# Designing a minibinder against a YpiF family protein

The target, a YpiF family protein from Pallidibacillus: MKWNARDATVFFNEKEYIDTVCIPLVPIAFEGDGKTAANESEFIDLVTRAIEKQFKGRILLLPPFIYFRSSEEELSRLFDYWENYIENGYFKHIIFITSNPFWQKVINGNYKVIWLPSIPLEHLDESTKLRVINNQAEQVIDHIIHHWQEVERRNNLQKK

The starting binder, 83 residues long: SEYEEIYEKFLEKIDKLAEKGNYEKAEDDFIVSILYFAERDNEELMIQLGKKFFRFLEENGLEDGEQFIYVVTIVIQALFEEQ

Here is the predicted structure of the unmutated complex.
């Protein structure tokens, strides 16, 4: 399920079934590694679209959270601001998709942060590009499924 | 370093795929790791991953694959783009 008006209508009528939000964290840079940041943003977009197609009945894919190249301290402050908003939401599972492993250091608690390494797509032929995107999407899907199972297992133990 | 930490994350990811018998996905992840460090001009870690990739192919009887030639070509092209 995507964040657009058509899907939002369905989402607000079926909130109990859409228990997971997926939030892409995408970089922008105008100096230094700007092309690398653009590659990361493009790769995350392509992979997260594939993930959304797999889980339309359970996952809401939000628009990307855009950030500039930042220190670990600055990323932590951005997350603190954002966390105050999302912790008041409806979602049982909150999953971040990032190309920057520093997000795994700054996002803590009961969130899942999945590292999705980027590659330069412009030098790959179309068949290789699709194979790599599909392979990475399948691996991220496996991480999401394991996260759901892990949370369910913890909840069952606590009921005892 | 940050790059060495990422290098170890790649190896950990690849090793888990290989342990499950997912050799095609492990090959693709090797290619991803090599391109990752090539894009970031880290020749040392790119070369180390290339050596591990060739050893992985040899140990699994995959060394005549198109993936080997493709990776070598990409690495050479990335090195010459500085010229």
């Amino acid at each position: 399920m995507k964040w657009n008006a058509r899907d939002a209508t369905v989402f607000f009528n079926e909130k109990e079934y859409i228990d997971t939000v997926c939030i892409p964290l995408v970089p922008i840079a105008f100096e230094g590694d700007g092309k690398t940041a653009a590659n990361e943003s493009e790769f995350i977009d392509l992979v997260t679209r594939a993930i959304e197609k797999q889980f339309k009945g359970r996952i809401l894919l939000l628009p990307p959270f855009i950030y500039f190249r930042s220190s670990e301290e600055e990323l932590s402050r951005l997350f603190d601001y954002w966390e105050n908003y999302i912790e008041n939401g409806y979602f049982k599972h909150i999953i971040f998709i990032t190309s920057n492993p520093f997000w795994q250091k700054v996002i803590n608690g009961n969130y899942k942060v999945i590292w999705l390494p980027s590659i330069p797509l412009e030098h790959l032929d179309e068949s290789t590009k699709l194979r790599v995107i599909n392979n990475q999407a399948e691996q991220v899907i496996d991480h999401i499924i394991h996260h759901w199972q892990e949370v369910e297992r913890r909840n069952n133990l606590q009921k005892k | 370093s940050e790059y060495e930490e990422i290098y170890e994350k790649f190896l950990e990811k690849i090793d888990k795929l290989a342990e499950k018998g997912n050799y095609e996905k492990a090959e693709d992840d090797f290619i991803v790791s090599i391109l990752y460090f090539a894009e970031r001009d880290n020749e040392e870690l790119m070369i180390q991953l290339g050596k591990k990739f060739f050893r992985f192919l040899e140990e699994n009887g995959l060394e005549d694959g198109e993936q080997f030639i493709y990776v070598v070509t990409i690495v050479i092209q990335a090195l010459f783009e500085e010229q």

The site on the target spans a strand bearing Trp115, a loop from Pro117 to Leu124, and several helices, one running through Arg131 to Gln139. All structures and binding outcomes here are computed, not measured.

## Trial 1: D29Y

Q: Is my colleague right that D29Y binds more poorly than the starting design?

A: Yes, predicted binding is far weaker. Asp29, on binder helix 2, hydrogen-bonds to the target's Gln136 and Gln139. With tyrosine, no reliable pose emerges; the ring may be too bulky for this polar spot.

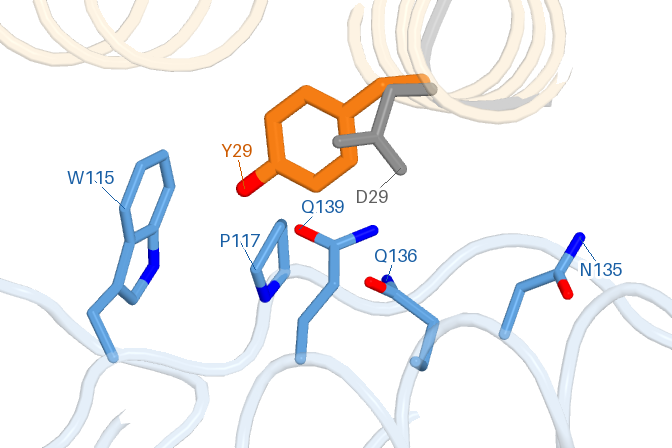
D29Y near the target's Gln136 and Gln139, with the old side chain gray, the new one orange and target residues blue. The close-ups each come from a single predicted structure, whose polar contacts are dashed; a bond that most other predictions lack is treated as absent in the text.

## Trial 2: A78G

Q: What does A78G do to the interaction?

A: It tightens the modelled interaction, giving a new running best. Ala78, on helix 4, has no steady target contact, while glycine grazes the target's His123. Binder Val75 gains packing on target Pro120, though binder Tyr70 leaves Thr128. Removing the methyl may let the helix settle against the loop.

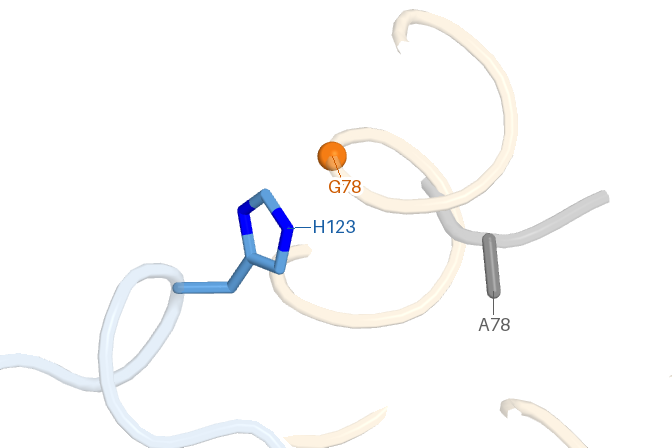
A78G beside target His123, with the old binder laid onto the new pose.

## Trial 3: D29R

Q: D29R: keep or toss?

A: Toss; predicted binding worsens sharply. Arginine replaces the short acid that bonds to the target's Gln136 and Gln139, and no dependable pose results. Length or reversed charge could be responsible.

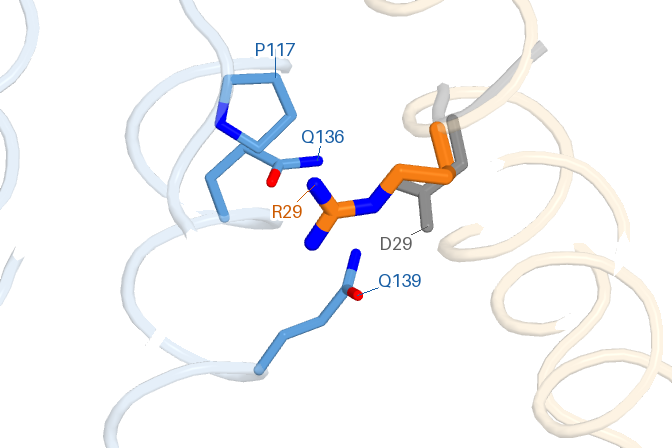
D29R near target Gln136 and Gln139, with the variant laid onto the earlier design's pose.

## Trial 4: L79F

Q: Briefly: L79F and binding?

A: It impairs predicted binding. Leu79, on helix 4, rests against the target's His123, but phenylalanine finds no lasting contact. Binder Val75 and Glu82 also lose contacts with His123, suggesting that the ring unsettles this patch.

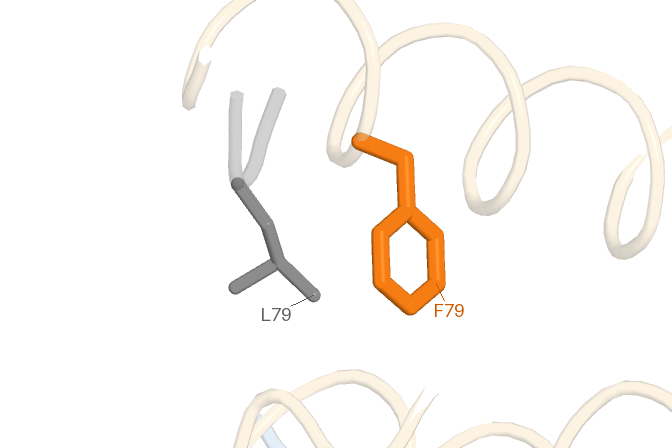
L79F, with the old binder laid onto the new pose and no target residue close enough to draw.

## Trial 5: V71T

Q: Would the V71T variant lose grip on the target?

A: No, its predicted grip tightens, and it becomes the running best. Val71, on helix 4, packs against the target's Thr128; threonine only brushes Thr128 and Leu124. A hydroxyl may suit this partly polar surface, but the contacts do not explain the gain.

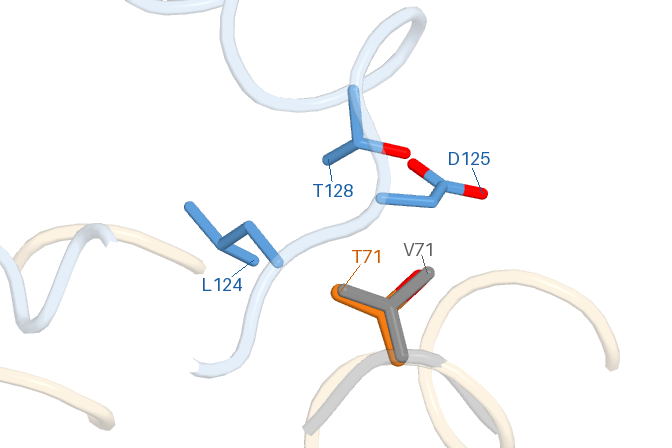
V71T near target Leu124, Asp125 and Thr128.

## Trial 6: D28I

Q: Can D28I out-bind the running best?

A: No, it is predicted to fall short. Asp28, on helix 2, forms a salt bridge with the target's Arg131 and a hydrogen bond to Asn135. Isoleucine merely packs against these and Val132. Binder Glu24 picks up a bridge to Arg131, but binder Lys13 loses both its hydrogen bonds. The added packing apparently cannot replace the polar links.

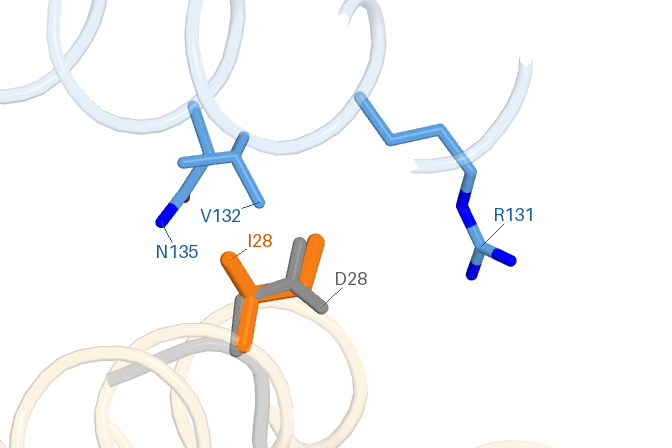
D28I beside target Arg131, Val132 and Asn135.

## Trial 7: D29F

Q: My colleague thinks D29F binds more poorly than the running best. Is that so?

A: Yes, by a wide computed margin. Phenylalanine cannot make Asp29's hydrogen bonds to the target's Gln136 and Gln139, and the pose becomes uncertain. All three replacements are large, so size and lost chemistry cannot be separated.

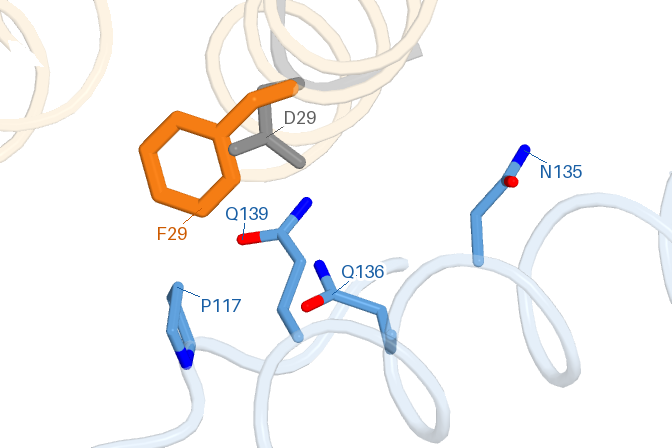
D29F near target Asn135, Gln136 and Gln139.

## Trial 8: E5N

Q: How does E5N affect the interaction?

A: The predicted interaction holds, and the running best stands. Glu5, on helix 1, forms a salt bridge with the target's Lys105, whereas asparagine makes no steady contact. The bridge seems dispensable, perhaps because water competes for it.

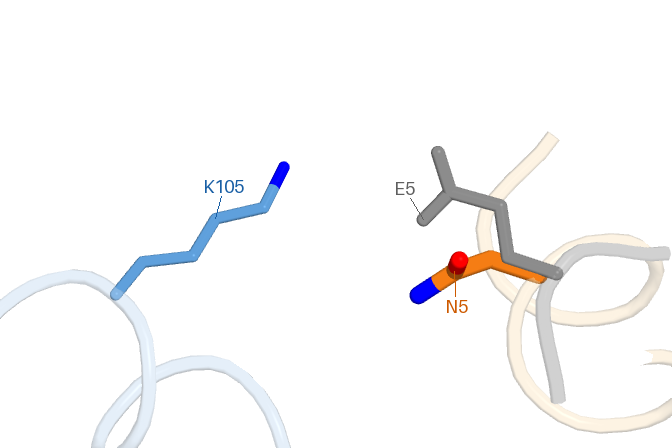
E5N near target Lys105.

## Trial 9: E82K

Q: E82K: keep or toss, binding-wise?

A: Toss; modelled binding is much worse. Glu82, at the end of helix 4, pairs with the target's Lys35 and both packs against and hydrogen-bonds to His123, despite lying near the like-charged Glu122. Lysine keeps none of these contacts and may be repelled by Lys35.

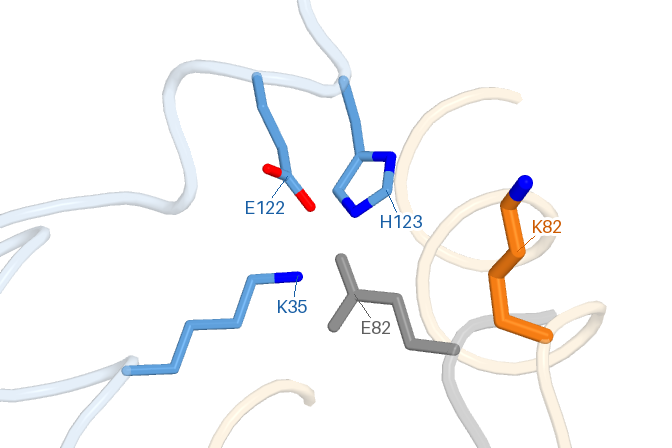
E82K near target Lys35, Glu122 and His123.

## Trial 10: D28N

Q: In short: D28N and binding?

A: Little predicted effect, so Asp28 stays. Asparagine gives up the salt bridge to the target's Arg131, but packs on Asn135 and hydrogen-bonds to Gln136, while binder Lys25 gains a bridge to Asp142. Set beside D28I, this suggests that polarity matters more here than charge.

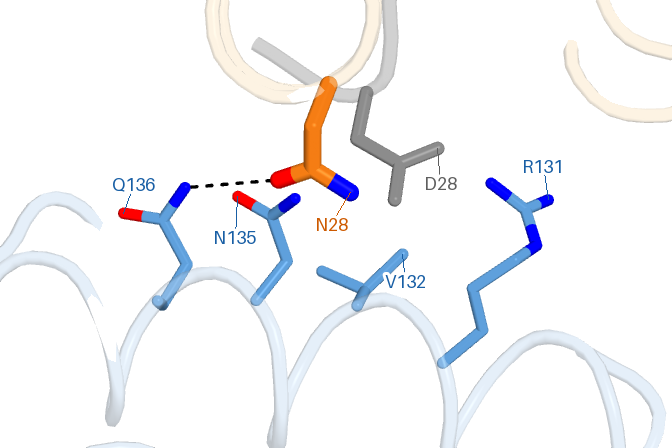
D28N near target Arg131, Asn135 and Gln136.

## Trial 11: V75A

Q: If V75A were made, would the binder lose grip?

A: No, its computed grip tightens, making it the running best. Val75, on helix 4, touches the target's Pro120, His123 and Leu124; alanine touches only His123. Elsewhere, binder Glu24, Asp28 and Glu39 gain contacts with target Arg131, Val132 and Thr36 respectively. Less bulk against the loop may let helix 2 seat better.

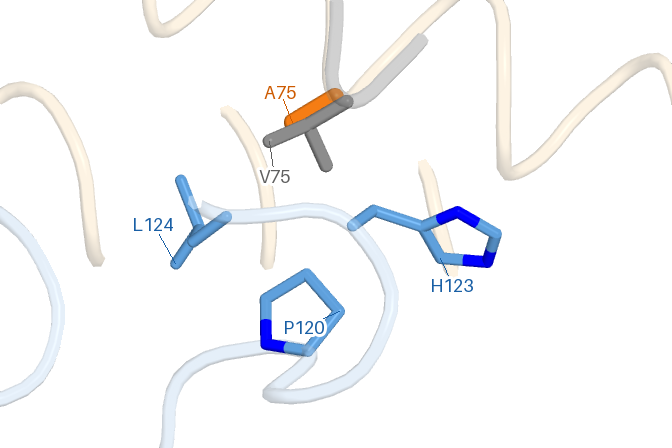
V75A beside target Pro120, His123 and Leu124.

## Trial 12: K13Q

Q: Can the K13Q variant out-bind the running best?

A: No, it falls far short in the prediction. Lys13, on helix 1, hydrogen-bonds to the target's Gln136 and Gln139. Glutamine just skims Trp115 and Gln139, and binder Leu17 loses its hold on Gln139. Lysine's reach and charged tip probably both help.

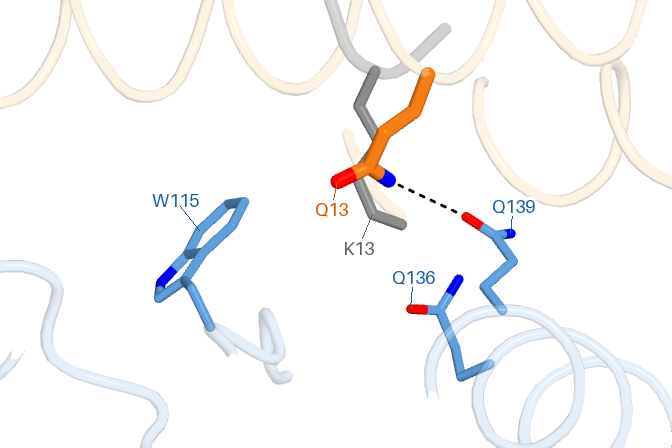
K13Q near target Trp115, Gln136 and Gln139.

## Trial 13: Y36F

Q: Does Y36F bind more poorly than the running best, as my colleague believes?

A: Yes, it is expected to bind far more poorly. Tyr36, on helix 2, has no steady target contact, and phenylalanine only grazes the target's Pro117, Ser118 and Ile119. Binder Leu35 shifts off target Pro120, and binder Glu39 swaps its hydrogen bond from Thr36 to Asn39. Why one hydroxyl matters so much is unclear from the contacts.

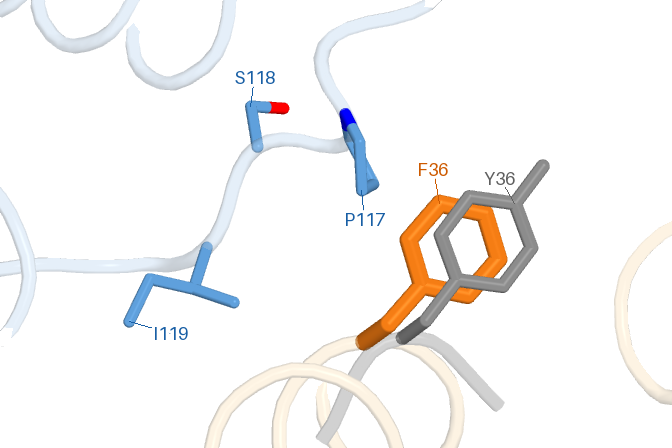
Y36F beside target Pro117, Ser118 and Ile119.

## Trial 14: G78S

Q: What does G78S do to the interaction?

A: It greatly loosens the predicted interaction. The light touch at this helix 4 position moves from the target's His123 to Pro120, and the three helix 2 contacts gained with V75A disappear. Since glycine also outperforms alanine, even a small side chain seems to disturb the seating.

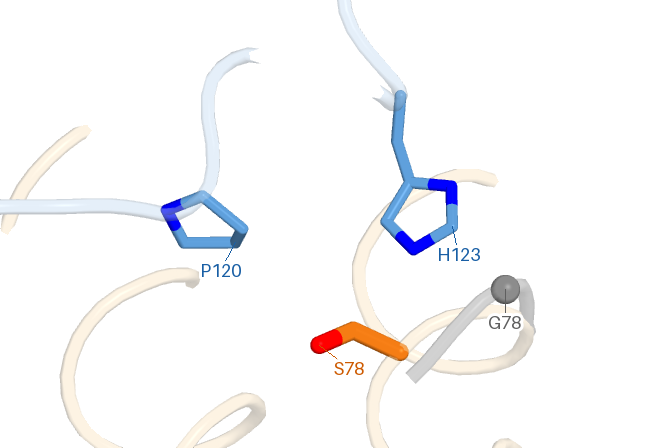
G78S near target Pro120 and His123.

## Trial 15: I6M

Q: Keep or toss I6M?

A: Toss; computed binding drops steeply. Ile6, on helix 1, packs against the target's Pro101 and Trp115, and so does methionine. The contacts offer no explanation, though branched isoleucine may fit more firmly than a flexible chain.

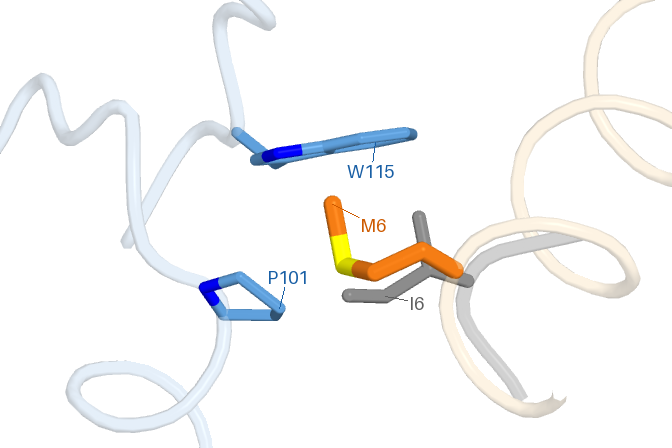
I6M against target Pro101 and Trp115.

## Trial 16: E82D

Q: Briefly: E82D and binding?

A: It severely impairs predicted binding. Aspartate keeps the salt bridge to the target's Lys35 and the hydrogen bond to His123, but no longer packs on His123. Binder Glu24 and Asp28 lose packing too. Charge alone seems insufficient; glutamate's extra length probably matters.

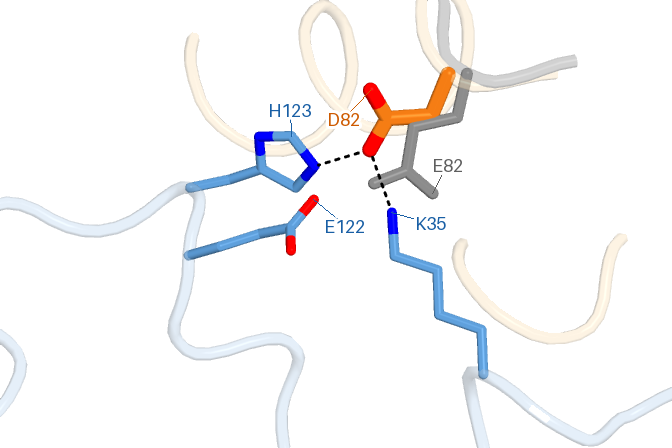
E82D near target Lys35, Glu122 and His123.

## Trial 17: L17A

Q: Would the L17A variant lose grip?

A: Yes, its predicted grip loosens drastically. Leu17, on helix 1, lies against the target's Gln139, and with alanine no trustworthy pose is found. Leucine may shelter the hydrogen bonds around Gln139 or support the binder's own fold.

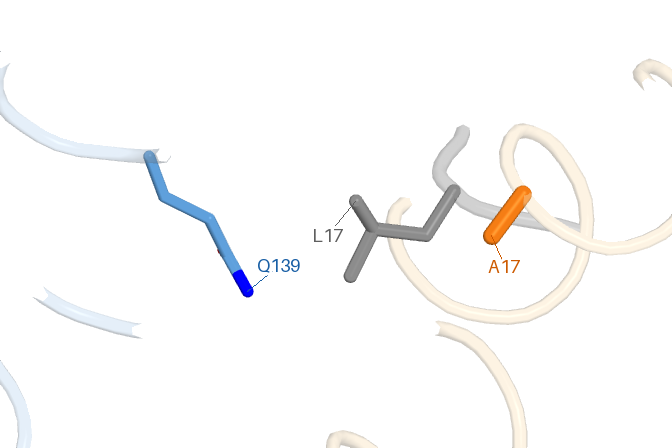
L17A near target Gln139.

## The overall best design

The best design carries A78G, V71T and V75A, all on helix 4. It has a confidently modelled interface and is predicted to bind far better than the start.

Its sequence: SEYEEIYEKFLEKIDKLAEKGNYEKAEDDFIVSILYFAERDNEELMIQLGKKFFRFLEENGLEDGEQFIYTVTIAIQGLFEEQ

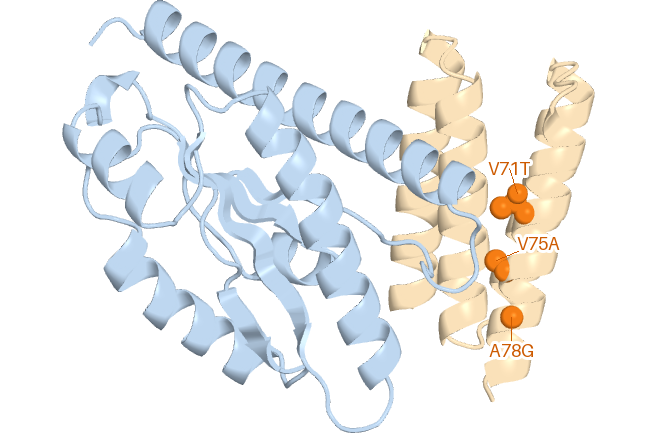
The final complex, with the target pale blue, the binder pale orange and side chains that differ from the start as orange spheres.

## What this target wants from a binder

The predictions favor a polar network around the target's Gln136 and Gln139, supplied by binder Asp29 and Lys13, with Leu17 packed alongside. Binder position 28 does best with a small polar residue, aspartate or asparagine. The target's Pro101, Trp115, Pro117 and Ile119 take nonpolar packing from binder Ile6, Phe10 and Val32, although only Ile6 is tested.

On helix 4, the predictions favor threonine at 71 and little bulk facing the target's loop: alanine at 75 and glycine at 78. Binder Leu79 packs on His123, and full-length Glu82 reaches both His123 and Lys35.

They disfavor large residues at binder position 29, isoleucine at 28, phenylalanine at 79, methionine at 6, shortening residues 13, 17 or 82, reversing the charge at 82, and removing Tyr36's hydroxyl. Binder Glu5's salt bridge appears optional.